Biochemist: The target is the ferredoxin subunit of a bacterial non-heme iron oxygenase, possibly only one domain of it. Target sequence: MAEHRVASLSKIPEGKAWPITVDDYDIMLVRFGDMVYAIEDCCSHQEFPLSQGEIDSQQCTVRCRAHGATFDLRTGKAMKAPAFAPVPVYNVRVEGDDVFVEIED
The binder is an antibody Fv, numbered sequentially along each chain. Starting sequences: VH: EVKLVESGGGLVQPGGSLRLSCATSGFTFSDYIMAWVRQPPGKALEWLAFILDKDSGYTTDYSASVKGRFTISRDNSQSILYLQMNTLRAEDSATYYCARLDTDLIAFDYWGQGTLVTVSA VL: QVLMTQTPLSLPVSLGDQASISCRSSQSLVNGRGNIYLEWYLQKPGQSPKLLIYKVSNRASGVPDRFSGSGSGTDFTLKISRVEAEDLGVYYCFQTSSIPLTFGGGTKLEIK

Backbone model:
């Protein structure tokens, strides 16, 4: 596991999908205030970028545009059909304006 | 010791109703996803419905074969899973199993012994 | 809906033989870097199903190491390195990636 600086907190738009790529990992960031969530940018139902979907800030979820599968941004759990399997989530550390994501070497 | 015990099966006429129960013990019931799976005599297993755990808000989903006719529910205070079966048809004749789905494995790690439902004119 | 196709439907063996059972999904169960949620269950005669393998290749508690699972994408295999009498019954593959959750049609392992 290695930590990577991936973004400035101030540049991540509030409540919107922010796709990044780190060492061949496709990751979607979502910021709510000082909190940043990191989830694999790939729907578990079908390979489709979650970053093209819709963020719900009230439910803390993302809805895949392909077939409407919905995932919890905190845990990666599938919340609505057609997905049942979770999507990987990544540990995030925010230090000042620096956002770090932990991935495997 | 994890135990799941189904009851409530029997003989019923087409168009009738039955309620199946699955009494559970040996684990914290509300922490687990629960499901019903059936098996017609000599045929393959068929998943019917699940009801999610407490942290996921106990939401439900159904196979197309039973949606609108069957209702899965849970009594978390008594640790009992239910299947209300309405508008029964001959093709609903099967052994009905309750099963626990482990939330880390995403697999049915414990099953009951089954209860037989026979829908016969 | 993800269709799961098992082959063969019936697999006659002698005790001590290796057995191999195939399961194919109608769409890839591989999505990104996540786990593949493909399971194997054994239903012995007159019994309820029991979990053998989860996430393609992990043996459930108490399952002997003569059972092994493998595969990725759409193609999955259960192997039994040395069949014993207690292994006889019907084997089902099952996917828990997508709703509806779906079983294969079953493979009956029986003595020849």
């Amino acid at each position: 596991m290695a930590e990577h600086r991936v973004a400035s907190l101030s540049k991540i738009p509030e409540g919107k999908a922010w796709p990044i790529t780190v060492d061949d990992y496709d990751i979607m960031l979502v910021r709510f205030g000082d909190m940043v969530y990191a989830i694999e940018d790939c729907c578990s139902h079908q390979e489709f970028p979650l970053s093209q979907g819709e963020i719900d800030s009230q439910q803390c979820t993302v809805r895949c545009r392909a077939h409407g599968a919905t995932f919890d941004l905190r845990t990666g759990k599938a919340m609505k059909a057609p997905a049942f399997a979770p999507v990987p989530v990544y540990n995030v550390r925010v230090e000042g304006d620096d956002v770090f994501v932990e991935i495997e070497d | 010791e994890v135990k799941l015990v189904e009851s409530g099966g029997g003989l019923v006429q087409p168009g009738g109703s039955l309620r199946l129960s699955c009494a559970t013990s040996g684990f914290t019931f509300s922490d687990y996803i629960m499901a019903w799976v059936r098996q017609p005599p000599g045929k393959a297993l068929e998943w019917l419905a699940f009801i999610l755990d407490k942290d996921s808000g106990y939401t439900t989903d159904y196979s197309a074969s039973v949606k609108g006719r069957f209702t899965i529910s849970r009594d978390n205070s008594q640790s009992i899973l239910y299947l209300q079966m309405n508008t029964l048809r001959a093709e609903d004749s099967a052994t009905y199993y309750c099963a626990r789905l482990d939330t880390d494995l995403i697999a049915f790690d414990y099953w009951g012994q089954g209860t037989l439902v026979t829908v016969s004119a | 809906q993800v269709l799961m196709t098992q082959t063969p439907l019936s697999l006659p063996v002698s005790l001590g033989d290796q057995a191999s059972i195939s399961c194919r999904s109608s769409q890839s169960l591989v999505n990104g870097r996540g786990n593949i949620y493909l399971e194997w269950y054994l239903q012995k005669p007159g019994q309820s199903p029991k979990l053998l393998i989860y996430k393609v290749s992990n043996r459930a508690s108490g399952v002997p190491d003569r059972f092994s699972g493998s595969g990725s994408g759409t193609d999955f295999t259960l192997k039994i390195s040395r069949v014993e009498a207690e292994d006889l019954g019907v084997y089902y593959c099952f996917q828990t990636s997508s709703i509806p959750l779906t079983f294969g049609g079953g493979t009956k392992l029986e003595i020849k």
Where does it sit?

Structural biologist: Mostly around the target's F84. VH F50, L101 and I106 pack on it, as do VL T96, I99 and L101. At one side, VH D53 forms a salt bridge with the target's K77. At the other, CDR-L1 reaches the target's D24, Y25, E40, S44 and H45. Structures and effects here are all computed, and no experiment has checked them.

Biochemist: Round 1 pairs VL R33K with VL I99M. In CDR-L1, R33 hydrogen-bonds to the backbone of the target's D24, packs on Y25, and makes a backbone hydrogen bond to E40. In CDR-L3, I99 packs on the target's A81, A83 and F84 and pairs backbone to backbone with P82. What happens?

Structural biologist: The pair is predicted to destabilize the complex strongly, so the baseline stays. The model can't place either new side chain reliably. Both swaps are fairly conservative, and the contacts don't explain the size of the drop.

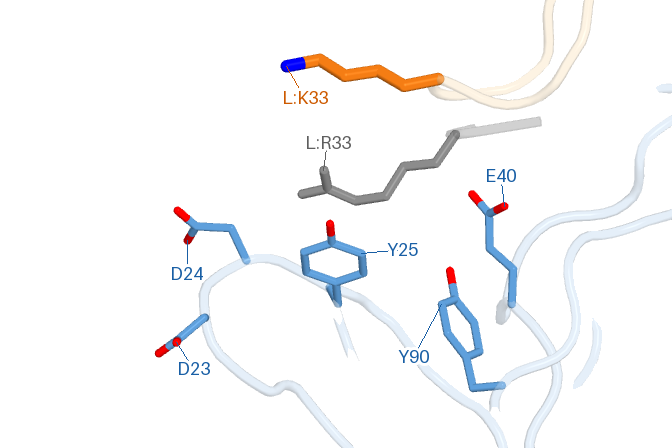
VL R33K laid onto the earlier pose, with the old side chain gray, the new one orange and the target's D24, Y25 and E40 among the residues in blue. Throughout, dashed lines are the polar contacts of just the one model drawn; a bond that most other predictions lack is treated as absent in the text.

Biochemist: Round 2 joins VH L101K, in CDR-H3, with VL R33E. L101 packs on the target's F84; R33 has the D24, Y25 and E40 contacts just described. The effect?

Structural biologist: Predicted affinity falls sharply, and the mutations are dropped. Neither new residue has a trustworthy position. A likely reason is charge: glutamate puts a negative group near the target's acidic D24 and E40, while lysine brings a charge to greasy F84. The round can't separate the two.

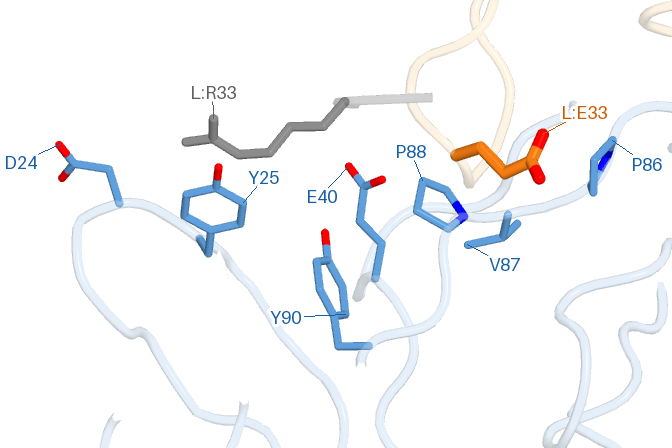
VL R33E laid onto the earlier pose, near the target's D24, Y25 and E40.

Biochemist: Round 3 is VH L101V with VL S97T. L101 packs on the target's F84. S97, in CDR-L3, hydrogen-bonds to the backbone of S44 and pairs backbone to backbone with F84 and A85. Does this pair matter?

Structural biologist: Hardly: predicted affinity is about unchanged, and the baseline is kept. V101 still packs on the target's F84, as a smaller greasy side chain can. T97 only grazes S44 and A85, but VH S56 gains packing on the target's M79, which may offset that loss.

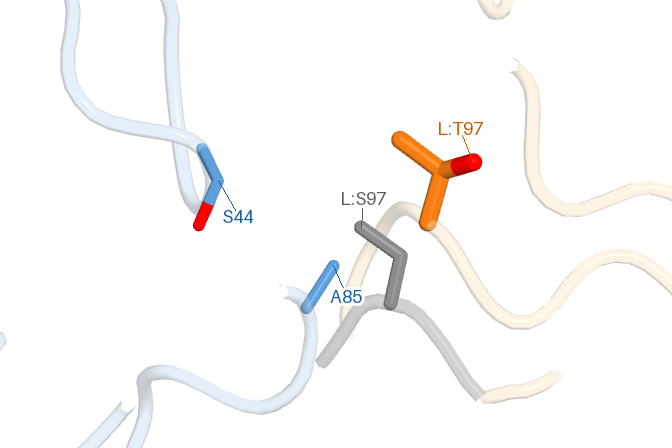
VL S97T beside the target's S44 and A85.

Biochemist: Round 4 combines VL R33N and VL T96G. R33 still bridges the target's D24, Y25 and E40, and T96, in CDR-L3, packs on F84. Help or hurt?

Structural biologist: It is expected to hurt badly, so neither mutation is carried forward. No dependable new contacts can be read. Asparagine lacks arginine's positive charge beside the target's acids, and glycine has no side chain to pack on F84; either loss could contribute.

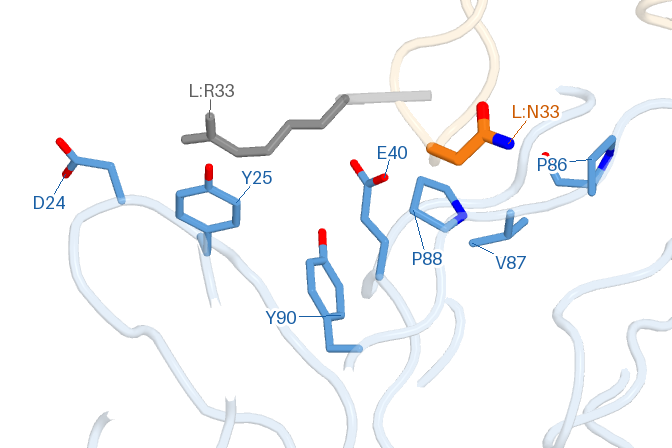
VL R33N laid onto the earlier pose, near the target's D24, Y25 and E40.

Biochemist: Round 5 has three VL mutations: N31L, S97V and L101M. N31, in CDR-L1, packs on the target's S44 and hydrogen-bonds to its backbone. S97 also bonds to the S44 backbone and pairs with F84 and A85. L101 packs on F84. And the result?

Structural biologist: The triple is predicted to destabilize the complex by a large margin, leaving the baseline as it was. The new contacts are unresolved. Leucine and valine can't make the side-chain hydrogen bonds that N31 and S97 make to the target's S44, a plausible cause, though the share of each mutation is unknown.

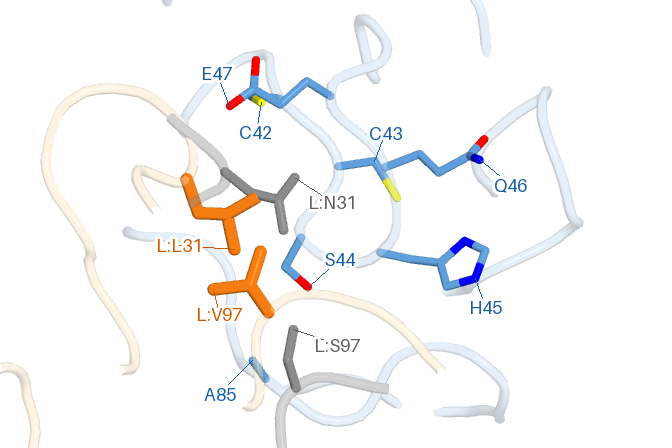
VL N31L and S97V near the target's S44, H45 and A85.

Biochemist: Round 6 changes CDR-L1 twice, with VL G34S and VL Y37F. G34 lightly touches the target's E40 and P88, and Y37 packs on A85 and P86. What does the model say?

Structural biologist: Predicted affinity decreases clearly, and the baseline holds. The altered loop is not placed with confidence. Phenylalanine keeps the aromatic ring but loses the hydroxyl, and serine adds bulk at a glycine; the contacts don't show which matters.

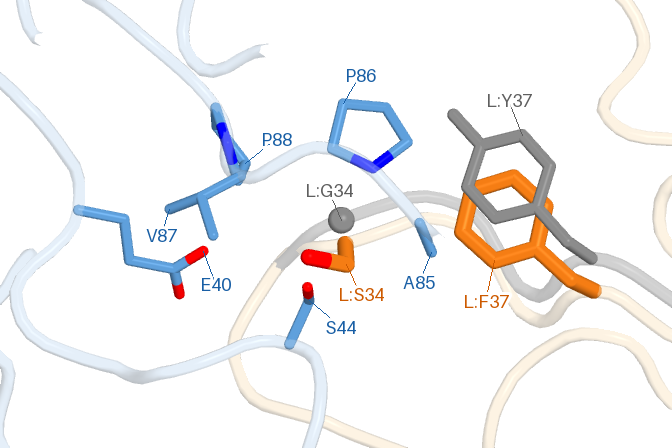
VL Y37F and G34S near the target's E40, A85, P86 and P88.

Biochemist: Round 7 is VL N31D with VL R33L. N31 holds the target's S44, and R33 reaches D24, Y25 and E40. How does it fare?

Structural biologist: Much worse: a large drop in predicted affinity, with nothing carried forward. The contacts of D31 and L33 remain uncertain. Together the mutations remove a positive charge and add a negative one near the target's E40 and E47, which probably repels.

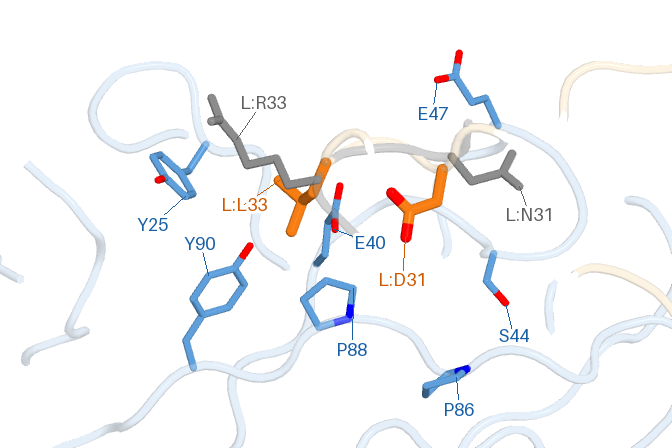
VL R33L and N31D laid onto the earlier pose, near the target's Y25, E40, S44 and E47.

Biochemist: Round 8 takes VL V30A and VL N31K, neighbors in CDR-L1. V30 touches the target's E47 only slightly; N31 packs on S44 and hydrogen-bonds to its backbone. The outcome?

Structural biologist: The pair is predicted to stabilize the complex, so both mutations enter the baseline. A30 keeps the same slight touch. K31 packs on the target's S44, H45 and E47, and its positive charge plausibly suits acidic E47. The two mutations aren't tested apart.

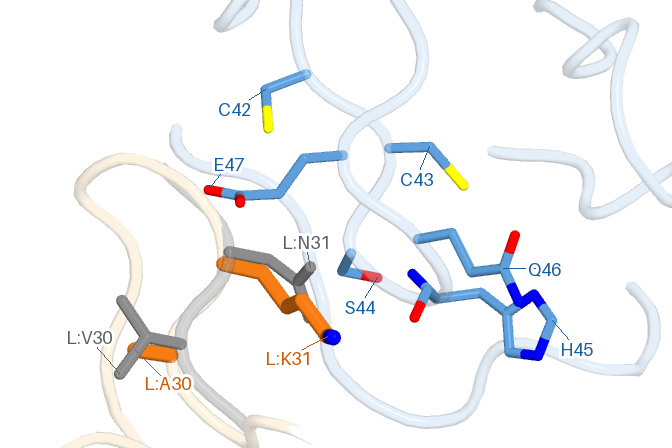
VL N31K and V30A near the target's S44, H45 and E47.

Biochemist: Round 9 adds VL R33K and VL S98K. In this baseline R33 bonds to the backbone of the target's D24, packs on Y25 and E40, and keeps its backbone hydrogen bond to E40. S98, in CDR-L3, brushes H45, P82 and F84. Better or worse?

Structural biologist: The double mutant is expected to hurt, so the baseline stays with R33 and S98. K33 itself looks well placed: it packs on the target's D24, Y25 and E40, forms a salt bridge with D24 and retains the backbone bond to E40. But K98 touches only H45, and S97 and I99 lose backbone hydrogen bonds to F84 and P82. That weaker grip by CDR-L3 may explain the result.

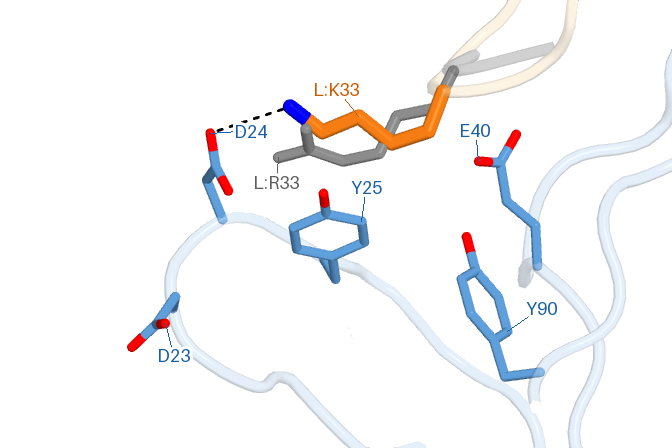
VL R33K near the target's D24, Y25 and E40.

Biochemist: Round 10 is VL G32L with VL S98N. G32, in CDR-L1, makes a backbone hydrogen bond to the target's E47; S98 lightly touches H45, P82 and F84. What follows?

Structural biologist: Predicted affinity falls steeply, and both mutations are left out. Neither residue has a clear new position. Leucine puts a bulky greasy side chain where glycine has none, close to the target's acids, which is a possible reason; the part played by N98 is unknown.

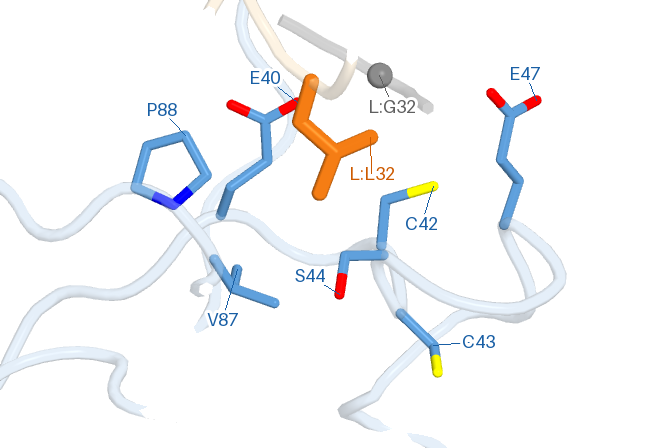
VL G32L near the target's E40, S44 and E47.

Biochemist: Round 11 pairs VH I106F, in CDR-H3, with VL R33K. I106 packs on the target's F84, while R33 has its D24, Y25 and E40 contacts. What changes?

Structural biologist: Predicted affinity rises, and the baseline now carries F106 and K33. F106 packs on the target's F84, A85 and P86, and K33 forms the salt bridge with D24 again. VH I33 reaches F84, L52 packs on K80, and D55 forms a salt bridge with K77. VL S97 loses its backbone bonds to F84 and A85, and I99 its packing on A81. The larger aromatic surface of F106 is a likely contributor, though not an isolated one.

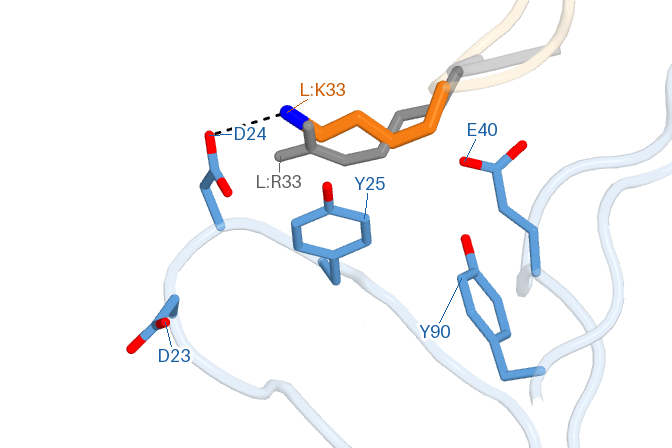
VL R33K near the target's D24, Y25 and E40.

Biochemist: Round 12 has VH F106R and VL K31G. F106 packs on the target's F84, A85 and P86. K31 now hydrogen-bonds to the backbones of S44 and H45 and packs on E47. Your reading?

Structural biologist: It is predicted to destabilize the complex severely, so F106 and K31 remain. The replacements have no reliable contacts. Arginine puts a charge against a greasy patch, and glycine gives up every side-chain contact at 31; both probably cost something.

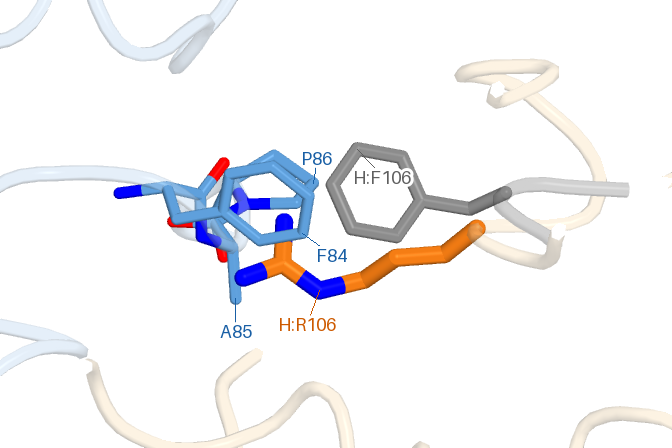
VH F106R laid onto the earlier pose, near the target's F84, A85 and P86.

Biochemist: Round 13 is VL K33Y with VL L101P. K33 packs on the target's D24, Y25 and E40, with a salt bridge to D24 and a backbone bond to E40. L101, in CDR-L3, packs on F84. Does tyrosine serve at 33?

Structural biologist: Not in this pair: a large loss of affinity is predicted, and the baseline stands. Y33 still packs on the target's D24 and Y25 and keeps the backbone bond to E40, but an uncharged side chain can't form the salt bridge. P101 merely skims F84, and K31 loses its bond to the H45 backbone. Any of these may weigh in.

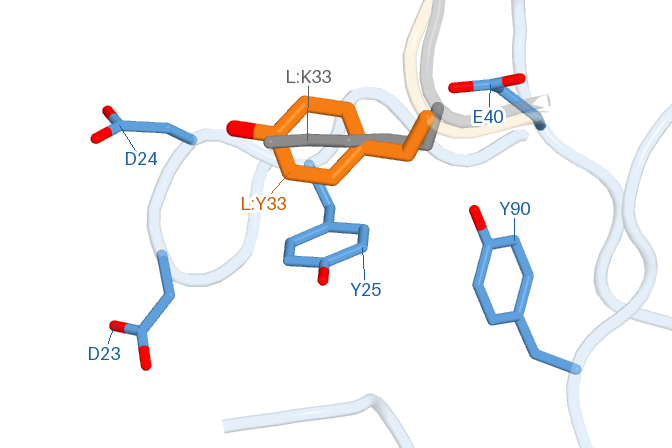
VL K33Y near the target's D24, Y25 and E40.

Biochemist: Round 14 tries VL K31N with VL K33Y. K31 holds the S44 and H45 backbones and packs on the target's E47; K33 has its salt bridge to D24 and its E40 contacts. And now?

Structural biologist: Predicted affinity drops heavily, so both lysines stay. No firm contacts emerge for N31 or Y33. The pair removes two positive charges facing the target's D24, E40 and E47, the simplest explanation.

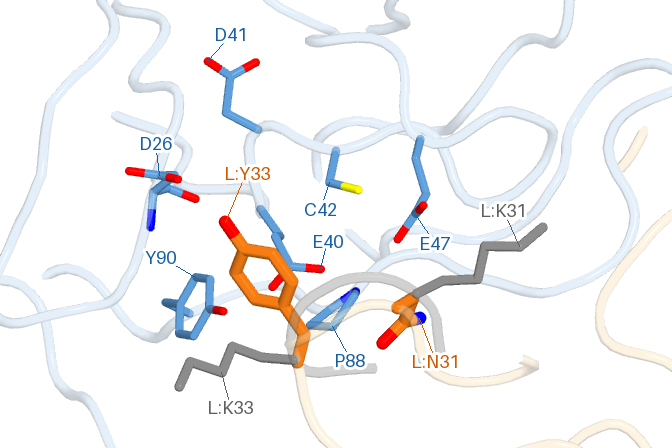
VL K33Y and K31N laid onto the earlier pose, near the target's E40 and E47.

Biochemist: Round 15 makes three mutations: VH F50S, VH L101E and VL G32E. F50, in CDR-H2, packs on the target's A81 and F84, and L101 packs on F84. G32 lightly touches E40, C42 and E47. The effect?

Structural biologist: The triple is expected to hurt greatly, and the baseline is unchanged. The new side chains can't be placed. Serine and glutamate replace greasy contacts to F84, and E32 adds negative charge near the target's E40 and E47. All three could plausibly cost affinity, in unknown shares.

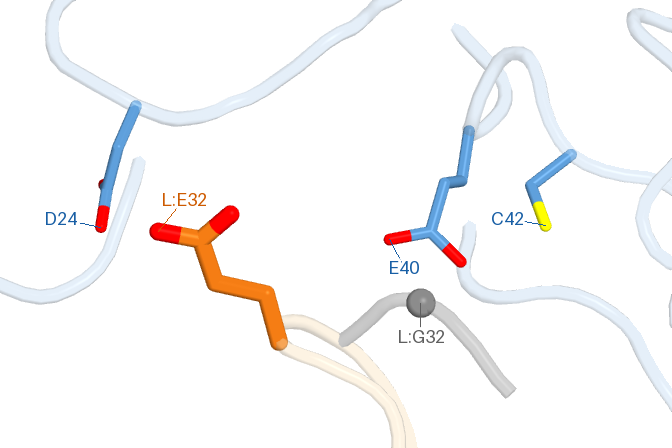
VL G32E laid onto the earlier pose, near the target's D24, E40 and C42.

Biochemist: Round 16 is VH D55N with VL K31I. D55, in CDR-H2, forms a salt bridge with the target's K77; K31 bonds to the S44 and H45 backbones and packs on E47. What results?

Structural biologist: Predicted affinity decreases, plainly but not drastically, and the baseline keeps D55 and K31. N55 only grazes the target's M79. I31 packs on S44 and E47 without the hydrogen bonds, while VL I99 gains packing on P82. Losing a charge at each site is the likely cost.

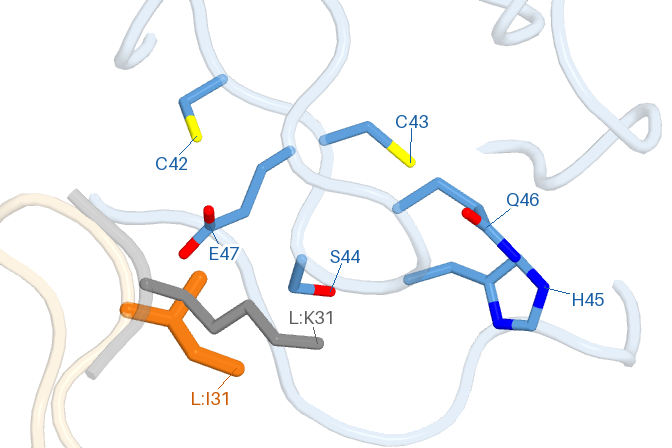
VL K31I near the target's S44, H45 and E47.

Biochemist: Round 17 combines VH D55E, VH T103E and VL I99T. D55 has its salt bridge with the target's K77, T103 in CDR-H3 has no steady target contact, and I99 packs on H45 and F84. Where does that lead?

Structural biologist: The triple is predicted to stabilize the complex, and all three mutations join the baseline. E55 packs on K77 and keeps the salt bridge, though it lies near the target's like-charged D72. E103 forms a second new link to K77. T99 hydrogen-bonds to H45 and to the backbone of P82. More negative charge around K77 is a reasonable explanation, but T99 may also contribute.

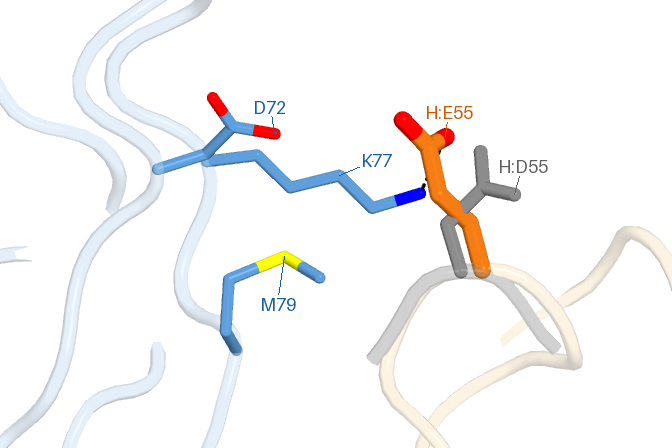
VH D55E near the target's D72, K77 and M79.

Biochemist: Round 18 is VH F50Y with VH E55V, both in CDR-H2. F50 packs on the target's A81 and F84. E55 packs on K77 with a salt bridge, close to D72. Does the balance shift?

Structural biologist: Barely, if at all: predicted affinity is about level, so F50 and E55 stay. Y50 packs on F84 and hydrogen-bonds to the backbone of the target's A83. V55 packs on K77 and M79; it gives up the salt bridge but also the like charge near D72, so gains and losses may cancel.

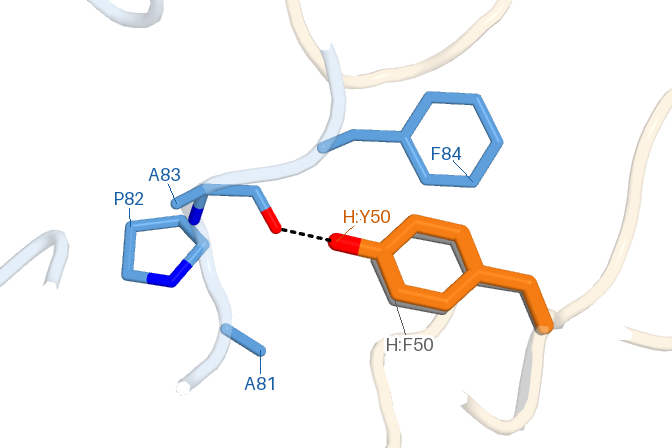
VH F50Y near the target's A81, A83 and F84.

Biochemist: Which design comes out best overall?

Structural biologist: The one from round 17, with VH D55E/I106F/T103E and VL V30A/N31K/R33K/I99T. Its predicted affinity is far above the start's, though the modelled interface is only moderately confident. Final sequences: VH: EVKLVESGGGLVQPGGSLRLSCATSGFTFSDYIMAWVRQPPGKALEWLAFILDKESGYTTDYSASVKGRFTISRDNSQSILYLQMNTLRAEDSATYYCARLDEDLFAFDYWGQGTLVTVSA VL: QVLMTQTPLSLPVSLGDQASISCRSSQSLAKGKGNIYLEWYLQKPGQSPKLLIYKVSNRASGVPDRFSGSGSGTDFTLKISRVEAEDLGVYYCFQTSSTPLTFGGGTKLEIK

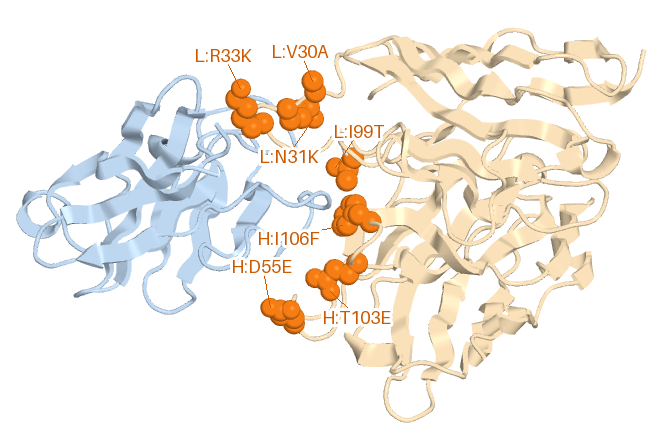
The whole final complex, target pale blue and binder pale orange, with the side chains that differ from the start as orange spheres.

Biochemist: So what does this target want from a binder?

Structural biologist: The predictions favor three things. First, a greasy, partly aromatic cluster around the target's F84, from VH 50, 101 and 106 with VL 101. At VH 50, tyrosine holds level in its pair; at VH 101, valine does. Charged residues at VH 101 and 106, and serine at VH 50, appear only in rounds that fall.

Second, positive charge in CDR-L1 facing the target's D24, E40 and E47. At VL 31, lysine arrives in a gain, and every replacement of it comes with a loss. At VL 33, a positive residue is favored over E, N, L or Y, but lysine over arginine is unsettled: that swap appears in one gain and two losses. Glycine at VL 32 looks worth keeping, since leucine and glutamate both come with large drops.

Third, negative charge near the target's K77, from VH 53, 55 and 103. At 55 it seems useful rather than essential, given the level result with valine. At VL 99, threonine's polar contacts sit within a gain.

Avoid acids in CDR-L1 and charge against F84. Most of these mutations come in combinations, so each lesson is a lead to test singly.